Nanobody design against a ferredoxin family protein

The binder covers a patch of strand, loop and helix on a ferredoxin family protein, where exposed leucine, isoleucine and phenylalanine side chains lie among acidic and basic ones. All structures and binding effects described here are inferred by computation, not observed in experiments.

Target sequence: MAKINKKFKLFIDEELCKGCNICVELCNLHVFDISPKINNKGYYIPVPERIEDCNGCQICELSCPELSLILEEIRL

Starting nanobody, numbered sequentially along the chain: EVQLVESGGGLVQAGESLRLSCAASGSIADALLAGWYRQPPGKQREGVAAIRRSGLPMYAESVKGRFAISKANAKNTVYLQMNSLRPEDTAVYYCKVLRDYRGYWGQGTQVTVSS

Predicted complex (target, then binder):
């Protein structure tokens, strides 16, 4: 019951992300997919396809070496 | 619309310090993130330091212990204190603010560190 009514949004700055996929590997709730699409800079950017499963742990944003990923909690 | 103007860059010797300022034309208290990014010569833009709305700072590994980010919401200004500068810190430093689901960038300020 502890995480009922919490929602999250992820912001990934594609101009900064270099597709290292550290966030994908470290997410225990498997929020991310590896994108099938290549961006303008030649990188495959992770996509938060299952953001509804996120628990707000912030590991992804704190581990991003490019400082390109930000987790926001959306309050009701 | 938020306009960002960086200042405080310059030419310094290795081991010296600089303090960068980023003045915003609007409130940064609501910004999800405010931070500093840099583009070294011939390289892609990379993260340096960012501070969240909560005040939580984040740093690139290469600058931890040498740089300190802060913000003054009352002045709509973000600061980067850069200590123990090295030649590899040479770059154009850009301010970024993430507000209203949009990223805003400044024009950049040059920092050159000679050995």
């Amino acid at each position: 019951m502890a995480k009922i009514n919490k929602k999250f949004k992820l912001f990934i700055d594609e101009e900064l992300c270099k597709g290292c996929n550290i966030c994908v590997e470290l997410c225990n709730l498997h929020v991310f997919d590896i994108s099938p699409k290549i961006n303008n800079k030649g990188y495959y950017i992770p996509v938060p396809e299952r953001i509804e499963d996120c628990n707000g742990c912030q590991i992804c944003e704190l581990s991003c070496p490019e400082l390109s990923l930000i987790l926001e909690e959306i309050r009701l | 619309e938020v306009q960002l103007v960086e200042s405080g860059g310059g030419l310094v010797q290795a081991g010296e310090s600089l303090r960068l300022s980023c003045a915003a034309s609007g409130s940064i208290a609501d910004a999800l993130l405010a931070g500093w990014y840099r583009q070294p010569p011939g390289k892609q833009r990379e993260g340096v330091a960012a501070i969240r709305r909560s005040g939580l700072p984040m740093y690139a590994e290469s600058v931890k212990g040498r740089f300190a980010i802060s913000k003054a919401n009352a002045k709509n200004t973000v600061y980067l204190q850069m200590n123990s500068l090295r030649p590899e810190d040479t770059a154009v430093y850009y301010c970024k603010v993430l507000r209203d689901y949009r990223g805003y960038w400044g024009q950049g300020t040059q920092v050159t560190v000679s050995s």

At the start, binder Leu32, Leu33, Leu98 and Tyr101 cover the target's strands around Phe11 and Ile70. Framework residues Tyr37, Gln44, Arg45 and Trp105 meet the loops bearing target Leu16, Lys18 and Leu67, while binder Met58 rests on target Leu62. Binder Arg52, Arg53 and Lys96 form salt bridges with target Glu61, Glu72 and Asp13, respectively. Each round alters the binder and is compared with the template, the best design so far.

Round 1 makes p.Arg52Tyr in CDR2, and predicted binding is greatly weakened. The arginine pairs with target Glu61 and hydrogen bonds to the backbone of target Leu71. The tyrosine variant cannot be placed reliably on the target, so any reason is tentative, but a rigid ring may fit poorly here. The starting design remains the template.

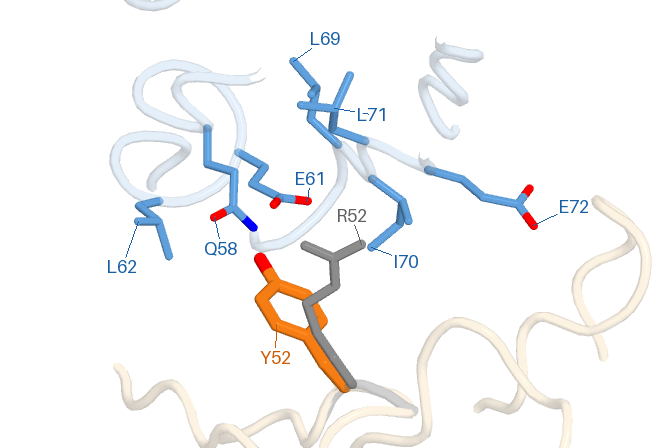
Binder p.Arg52Tyr near target Glu61, Leu71 and Glu72, with the old side chain gray, the new one orange and target residues blue. Each close-up shows one of several predicted models, with close polar atoms joined by dashes; the description keeps to bonds found in a majority of the models.

In round 2, the sequence containing p.Ala50Leu is predicted to bind far more loosely. This CDR2 alanine only grazes target Leu67. Leucine yields no trustworthy model of the complex, possibly because there is too little room for it, and the change is dropped.

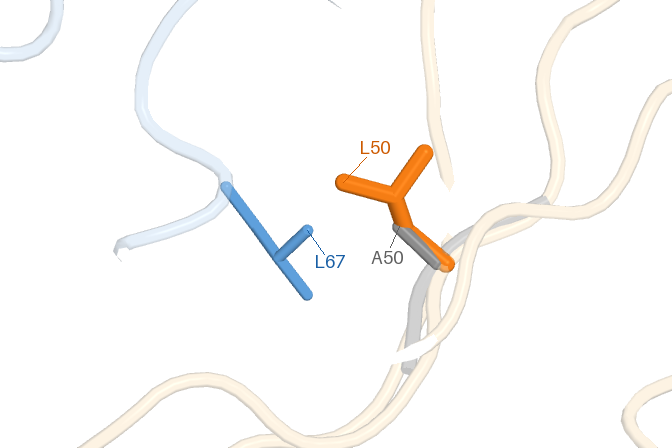
Binder p.Ala50Leu beside target Leu67.

Round 3 combines p.Leu32Ile in CDR1 with p.Tyr101Asp in CDR3, and computed affinity goes up. Ile32 keeps the leucine's packing on target Phe11 and Glu72 but gives up Ile70. Where the tyrosine packs on target Lys9 and Phe11, Asp101 forms a salt bridge with Lys9 and still touches Phe11. Binder Arg52 also gains a salt bridge to Glu72. Better charge pairing is a plausible cause, though neither change is tested alone. Both enter the template.

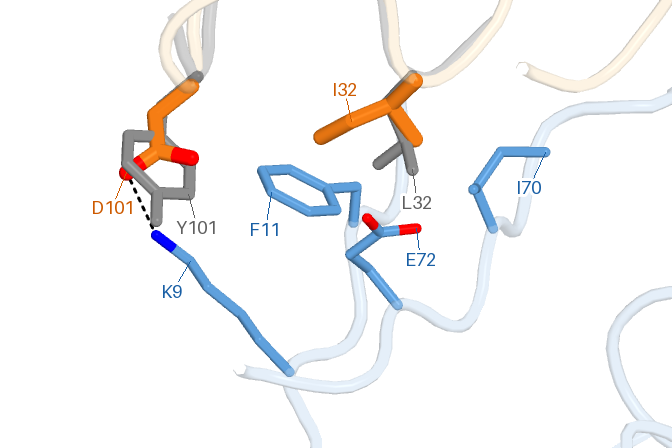
Binder p.Leu32Ile and p.Tyr101Asp with target Lys9, Phe11, Ile70 and Glu72.

Given p.Leu33Met and p.Lys96Gly in round 4, expected binding is sharply diminished. In the template, Leu33 of CDR1 lies against target Ile70, and Lys96 of CDR3 pairs with target Asp13. The variant has no dependable bound structure. Glycine cannot supply that salt bridge and makes the backbone more flexible, but the methionine may share the blame. Neither is kept.

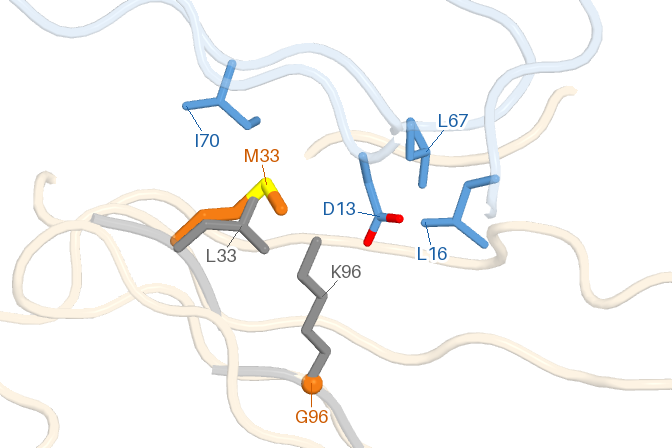
Binder p.Leu33Met and p.Lys96Gly, overlaid on the earlier design's pose, with target Asp13, Leu16, Leu67 and Ile70.

Round 5 pairs p.Ile32Met with p.Lys96Gly, and according to the prediction this variant binds much worse than the template. It replaces the residues contacting target Phe11, Glu72 and Asp13, and again no reliable placement emerges. Suspicion falls on the glycine shared with round 4, although it never appears alone. The template stands.

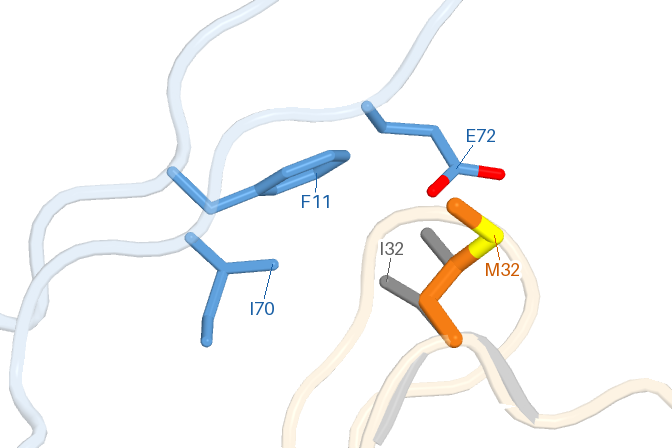
Binder p.Ile32Met, overlaid on the earlier design's pose, with target Phe11, Ile70 and Glu72.

With p.Arg52Lys applied in round 6, modelled binding is enhanced. The arginine bridges target Glu61 and Glu72, packs on Ile70 and hydrogen bonds to the Leu71 backbone. Lysine gives up Glu72 and Ile70, keeps the Glu61 salt bridge and the backbone bond, and adds packing against Glu61. Its slimmer tip may fit more comfortably while supplying the same charge. Lys52 joins the template.

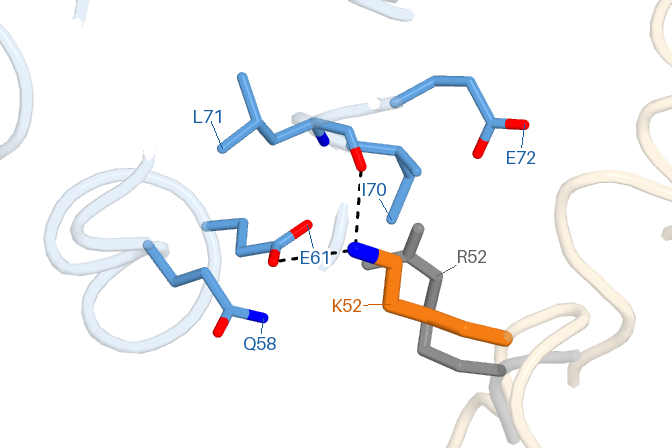
Binder p.Arg52Lys among target Gln58, Glu61, Ile70, Leu71 and Glu72.

Round 7 makes p.Arg53Lys and p.Met58Val in CDR2, and predicted binding is severely weakened. Lys53 finds no stable partner in place of the arginine's salt bridge to target Glu72. Met58 packs on target Glu61 and Leu62 in the helix, whereas the shorter valine only brushes them and Leu67. Either loss could matter, and both changes are discarded.

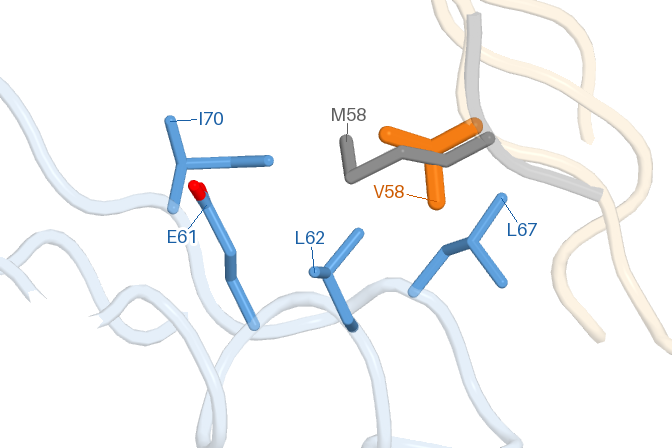
Binder p.Met58Val with target Glu61, Leu62, Leu67 and Ile70.

In round 8, the sequence containing p.Ala50Lys is predicted to bind much less tightly. Unlike alanine, lysine packs on target Leu67 and Ile70 and hydrogen bonds to the Leu67 backbone. However, binder Tyr37 loses its own hydrogen bond and packing with Leu67, and binder Gln44 comes off target Lys18. The longer side chain seems to gain contacts at the framework's expense, so Ala50 stays.

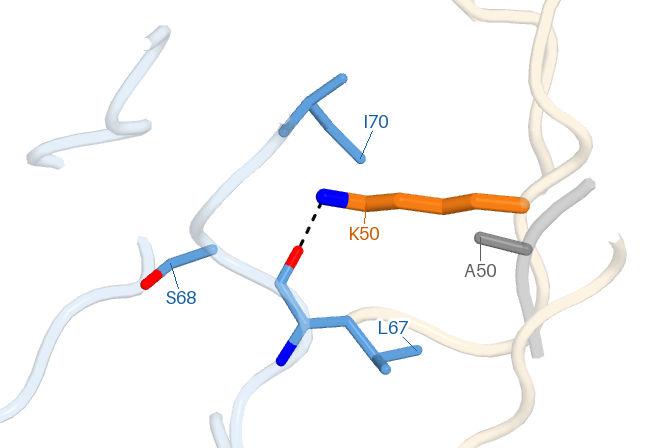
Binder p.Ala50Lys beside target Leu67, Ser68 and Ile70.

Round 9 makes p.Lys52Ile, and computed affinity is roughly flat. The salt bridge to target Glu61 and the bond to the Leu71 backbone disappear, leaving only light contact with Gln58, Glu61 and Ile70. The contacts do not explain why this costs so little. Positive charge appears dispensable here, so the result in round 1 may owe more to shape. The template keeps Lys52.

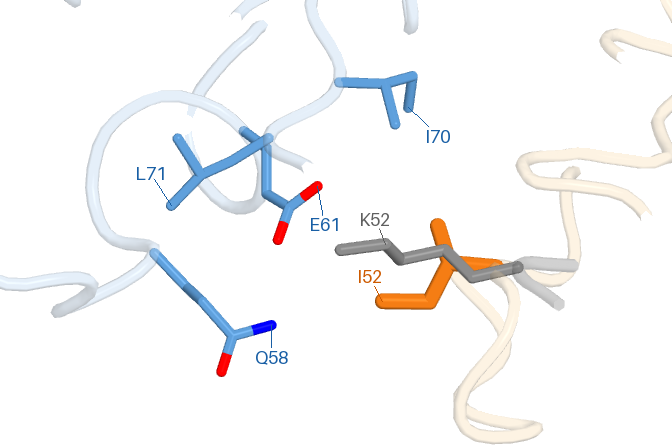
Binder p.Lys52Ile with target Gln58, Glu61, Ile70 and Leu71.

Given p.Tyr59Phe in round 10, expected binding is essentially unaltered. This CDR2 tyrosine scarcely reaches target Leu67, and phenylalanine makes no lasting contact, suggesting that the hydroxyl contributes little. The change is not carried forward.

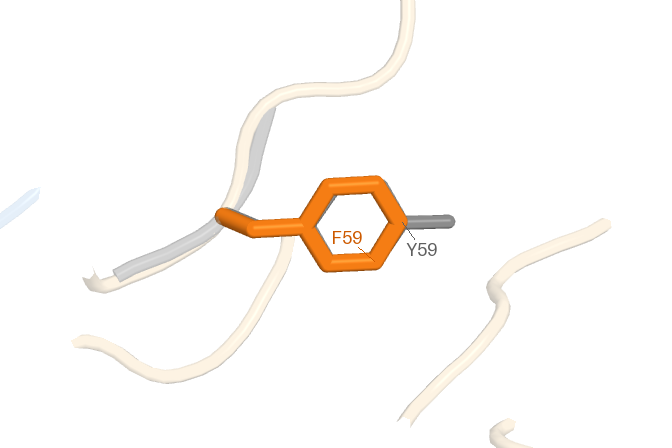
Binder p.Tyr59Phe, with no target residue near enough to be drawn.

Round 11 combines p.Met58Asp with p.Tyr59Leu, and the prediction has this variant binding far worse than the template. Asp58 trades the methionine's packing for glancing contact with target Glu61, Leu62 and Leu67, and Leu59 loses the tyrosine's faint touch on Leu67. A short, acidic side chain seems ill suited to a leucine and a glutamate, though removing the ring at 59 may also hurt. Neither is retained.

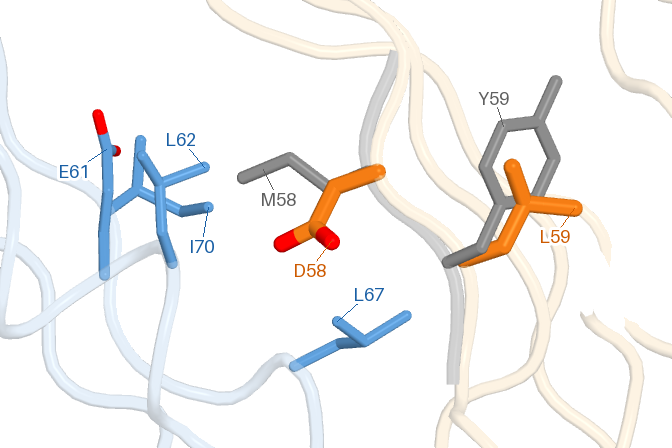
Binder p.Met58Asp and p.Tyr59Leu with target Glu61, Leu62, Leu67 and Ile70.

With p.Arg53Tyr applied in round 12, modelled binding is more or less maintained. The salt bridge to target Glu72 gives way to slight contact with Glu73, and binder Asp101 now sits near the like-charged Glu72. Both shifts look unfavorable, so the bridge is probably worth little overall. Arg53 stays.

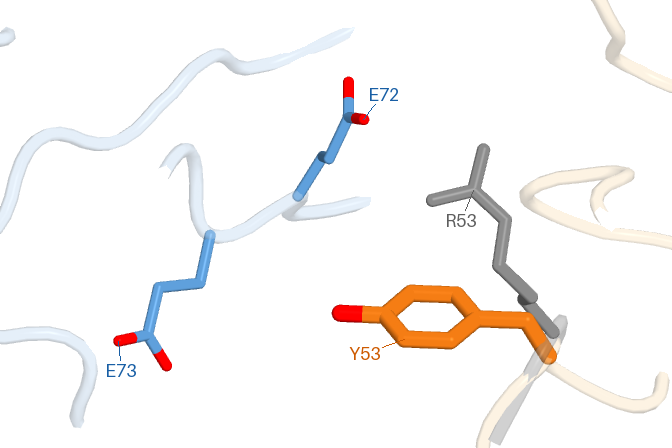
Binder p.Arg53Tyr beside target Glu72 and Glu73.

Round 13 makes p.Arg53His, and predicted binding is about unchanged. Histidine holds no steady contact with the target, and binder Asp101 again approaches Glu72, while binder Leu98 gains packing on target Ile70. This tolerance for losing the Glu72 bridge points to Val58 as the likelier problem in round 7, without proving it. The template is left as it is.

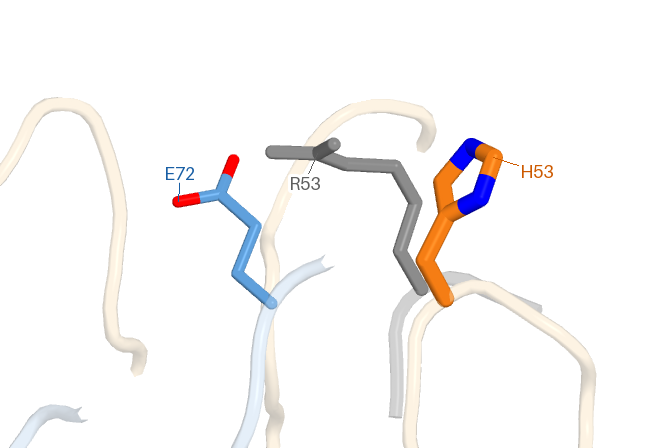
Binder p.Arg53His near target Glu72.

In round 14, the sequence containing p.Leu98Thr is predicted to bind more loosely. This CDR3 leucine packs on target Phe11, while the smaller, more polar threonine makes no persistent contact. The likely cost is reduced hydrophobic cover over the ring, and Leu98 is kept.

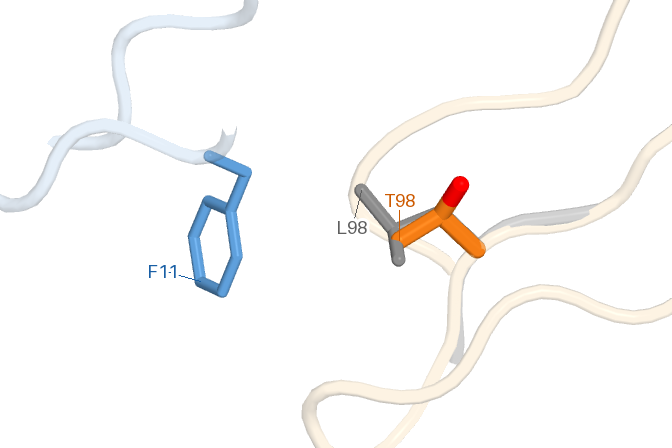
Binder p.Leu98Thr beside target Phe11.

Round 15 makes p.Ala50Phe, and computed affinity goes down. The ring packs on target Leu67 and Ile70, beyond alanine's reach. Meanwhile binder Gln44 and Arg45 lose their packing and backbone hydrogen bond, respectively, with target Lys18, and binder Trp105 leaves target Leu16. As with lysine, added bulk appears to unseat the framework, although the penalty is smaller and so does not simply follow size. Ala50 remains.

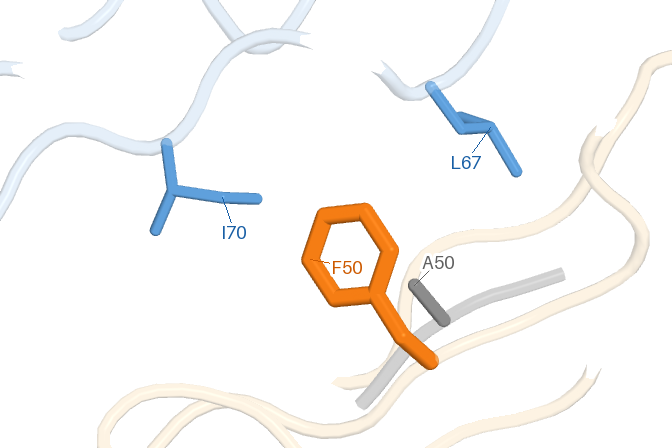
Binder p.Ala50Phe with target Leu67 and Ile70.

Given p.Leu33Asp and p.Asp101Val in round 16, expected binding is diminished. Asp33 still packs on target Ile70 but sets a charge against a hydrocarbon side chain. Val101 loses the salt bridge to target Lys9 and only skims Lys9 and Phe11. The two effects cannot be separated, and neither change is adopted.

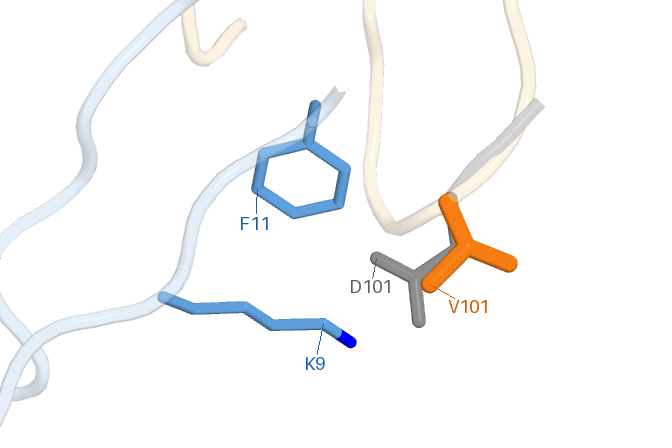
Binder p.Asp101Val with target Lys9 and Phe11.

The best design overall comes from round 6 and carries p.Leu32Ile, p.Arg52Lys and p.Tyr101Asp. It is predicted to bind better than the starting nanobody, with moderate confidence in the modelled interface.

Final sequence: EVQLVESGGGLVQAGESLRLSCAASGSIADAILAGWYRQPPGKQREGVAAIKRSGLPMYAESVKGRFAISKANAKNTVYLQMNSLRPEDTAVYYCKVLRDDRGYWGQGTQVTVSS

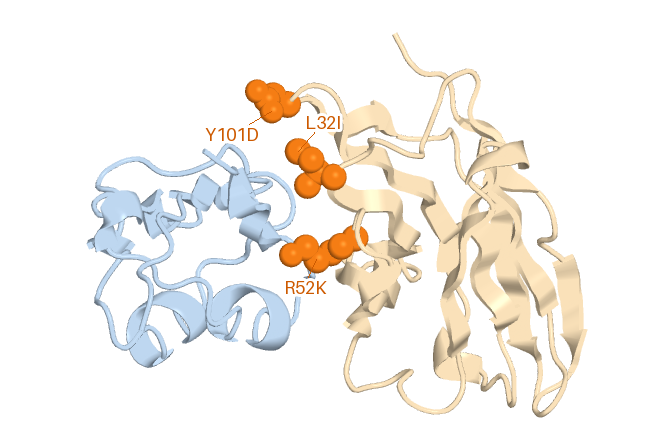
The final complex, with the target pale blue, the binder pale orange and side chains that differ from the start as orange spheres.

The predictions favor a binder that covers this target's exposed hydrophobic residues: Leu98 and Ile32 on target Phe11, Leu33 on target Ile70, and the long, nonpolar Met58 on target Leu62. They also favor Asp101 opposite target Lys9 and Lys96 opposite target Asp13. Of these positions, only 98 is tested alone, so the others rest on paired changes. Position 52 prefers lysine to arginine beside target Glu61, yet accepts isoleucine about as well as lysine. Position 53 tolerates tyrosine or histidine, and 59 tolerates phenylalanine.

Position 50 is best left small, apparently so that binder Tyr37, Gln44, Arg45 and Trp105 stay seated on target Leu16, Lys18 and Leu67. The predictions argue against larger side chains there, tyrosine at 52 and threonine at 98, and less directly against short side chains at 58 and glycine at 96.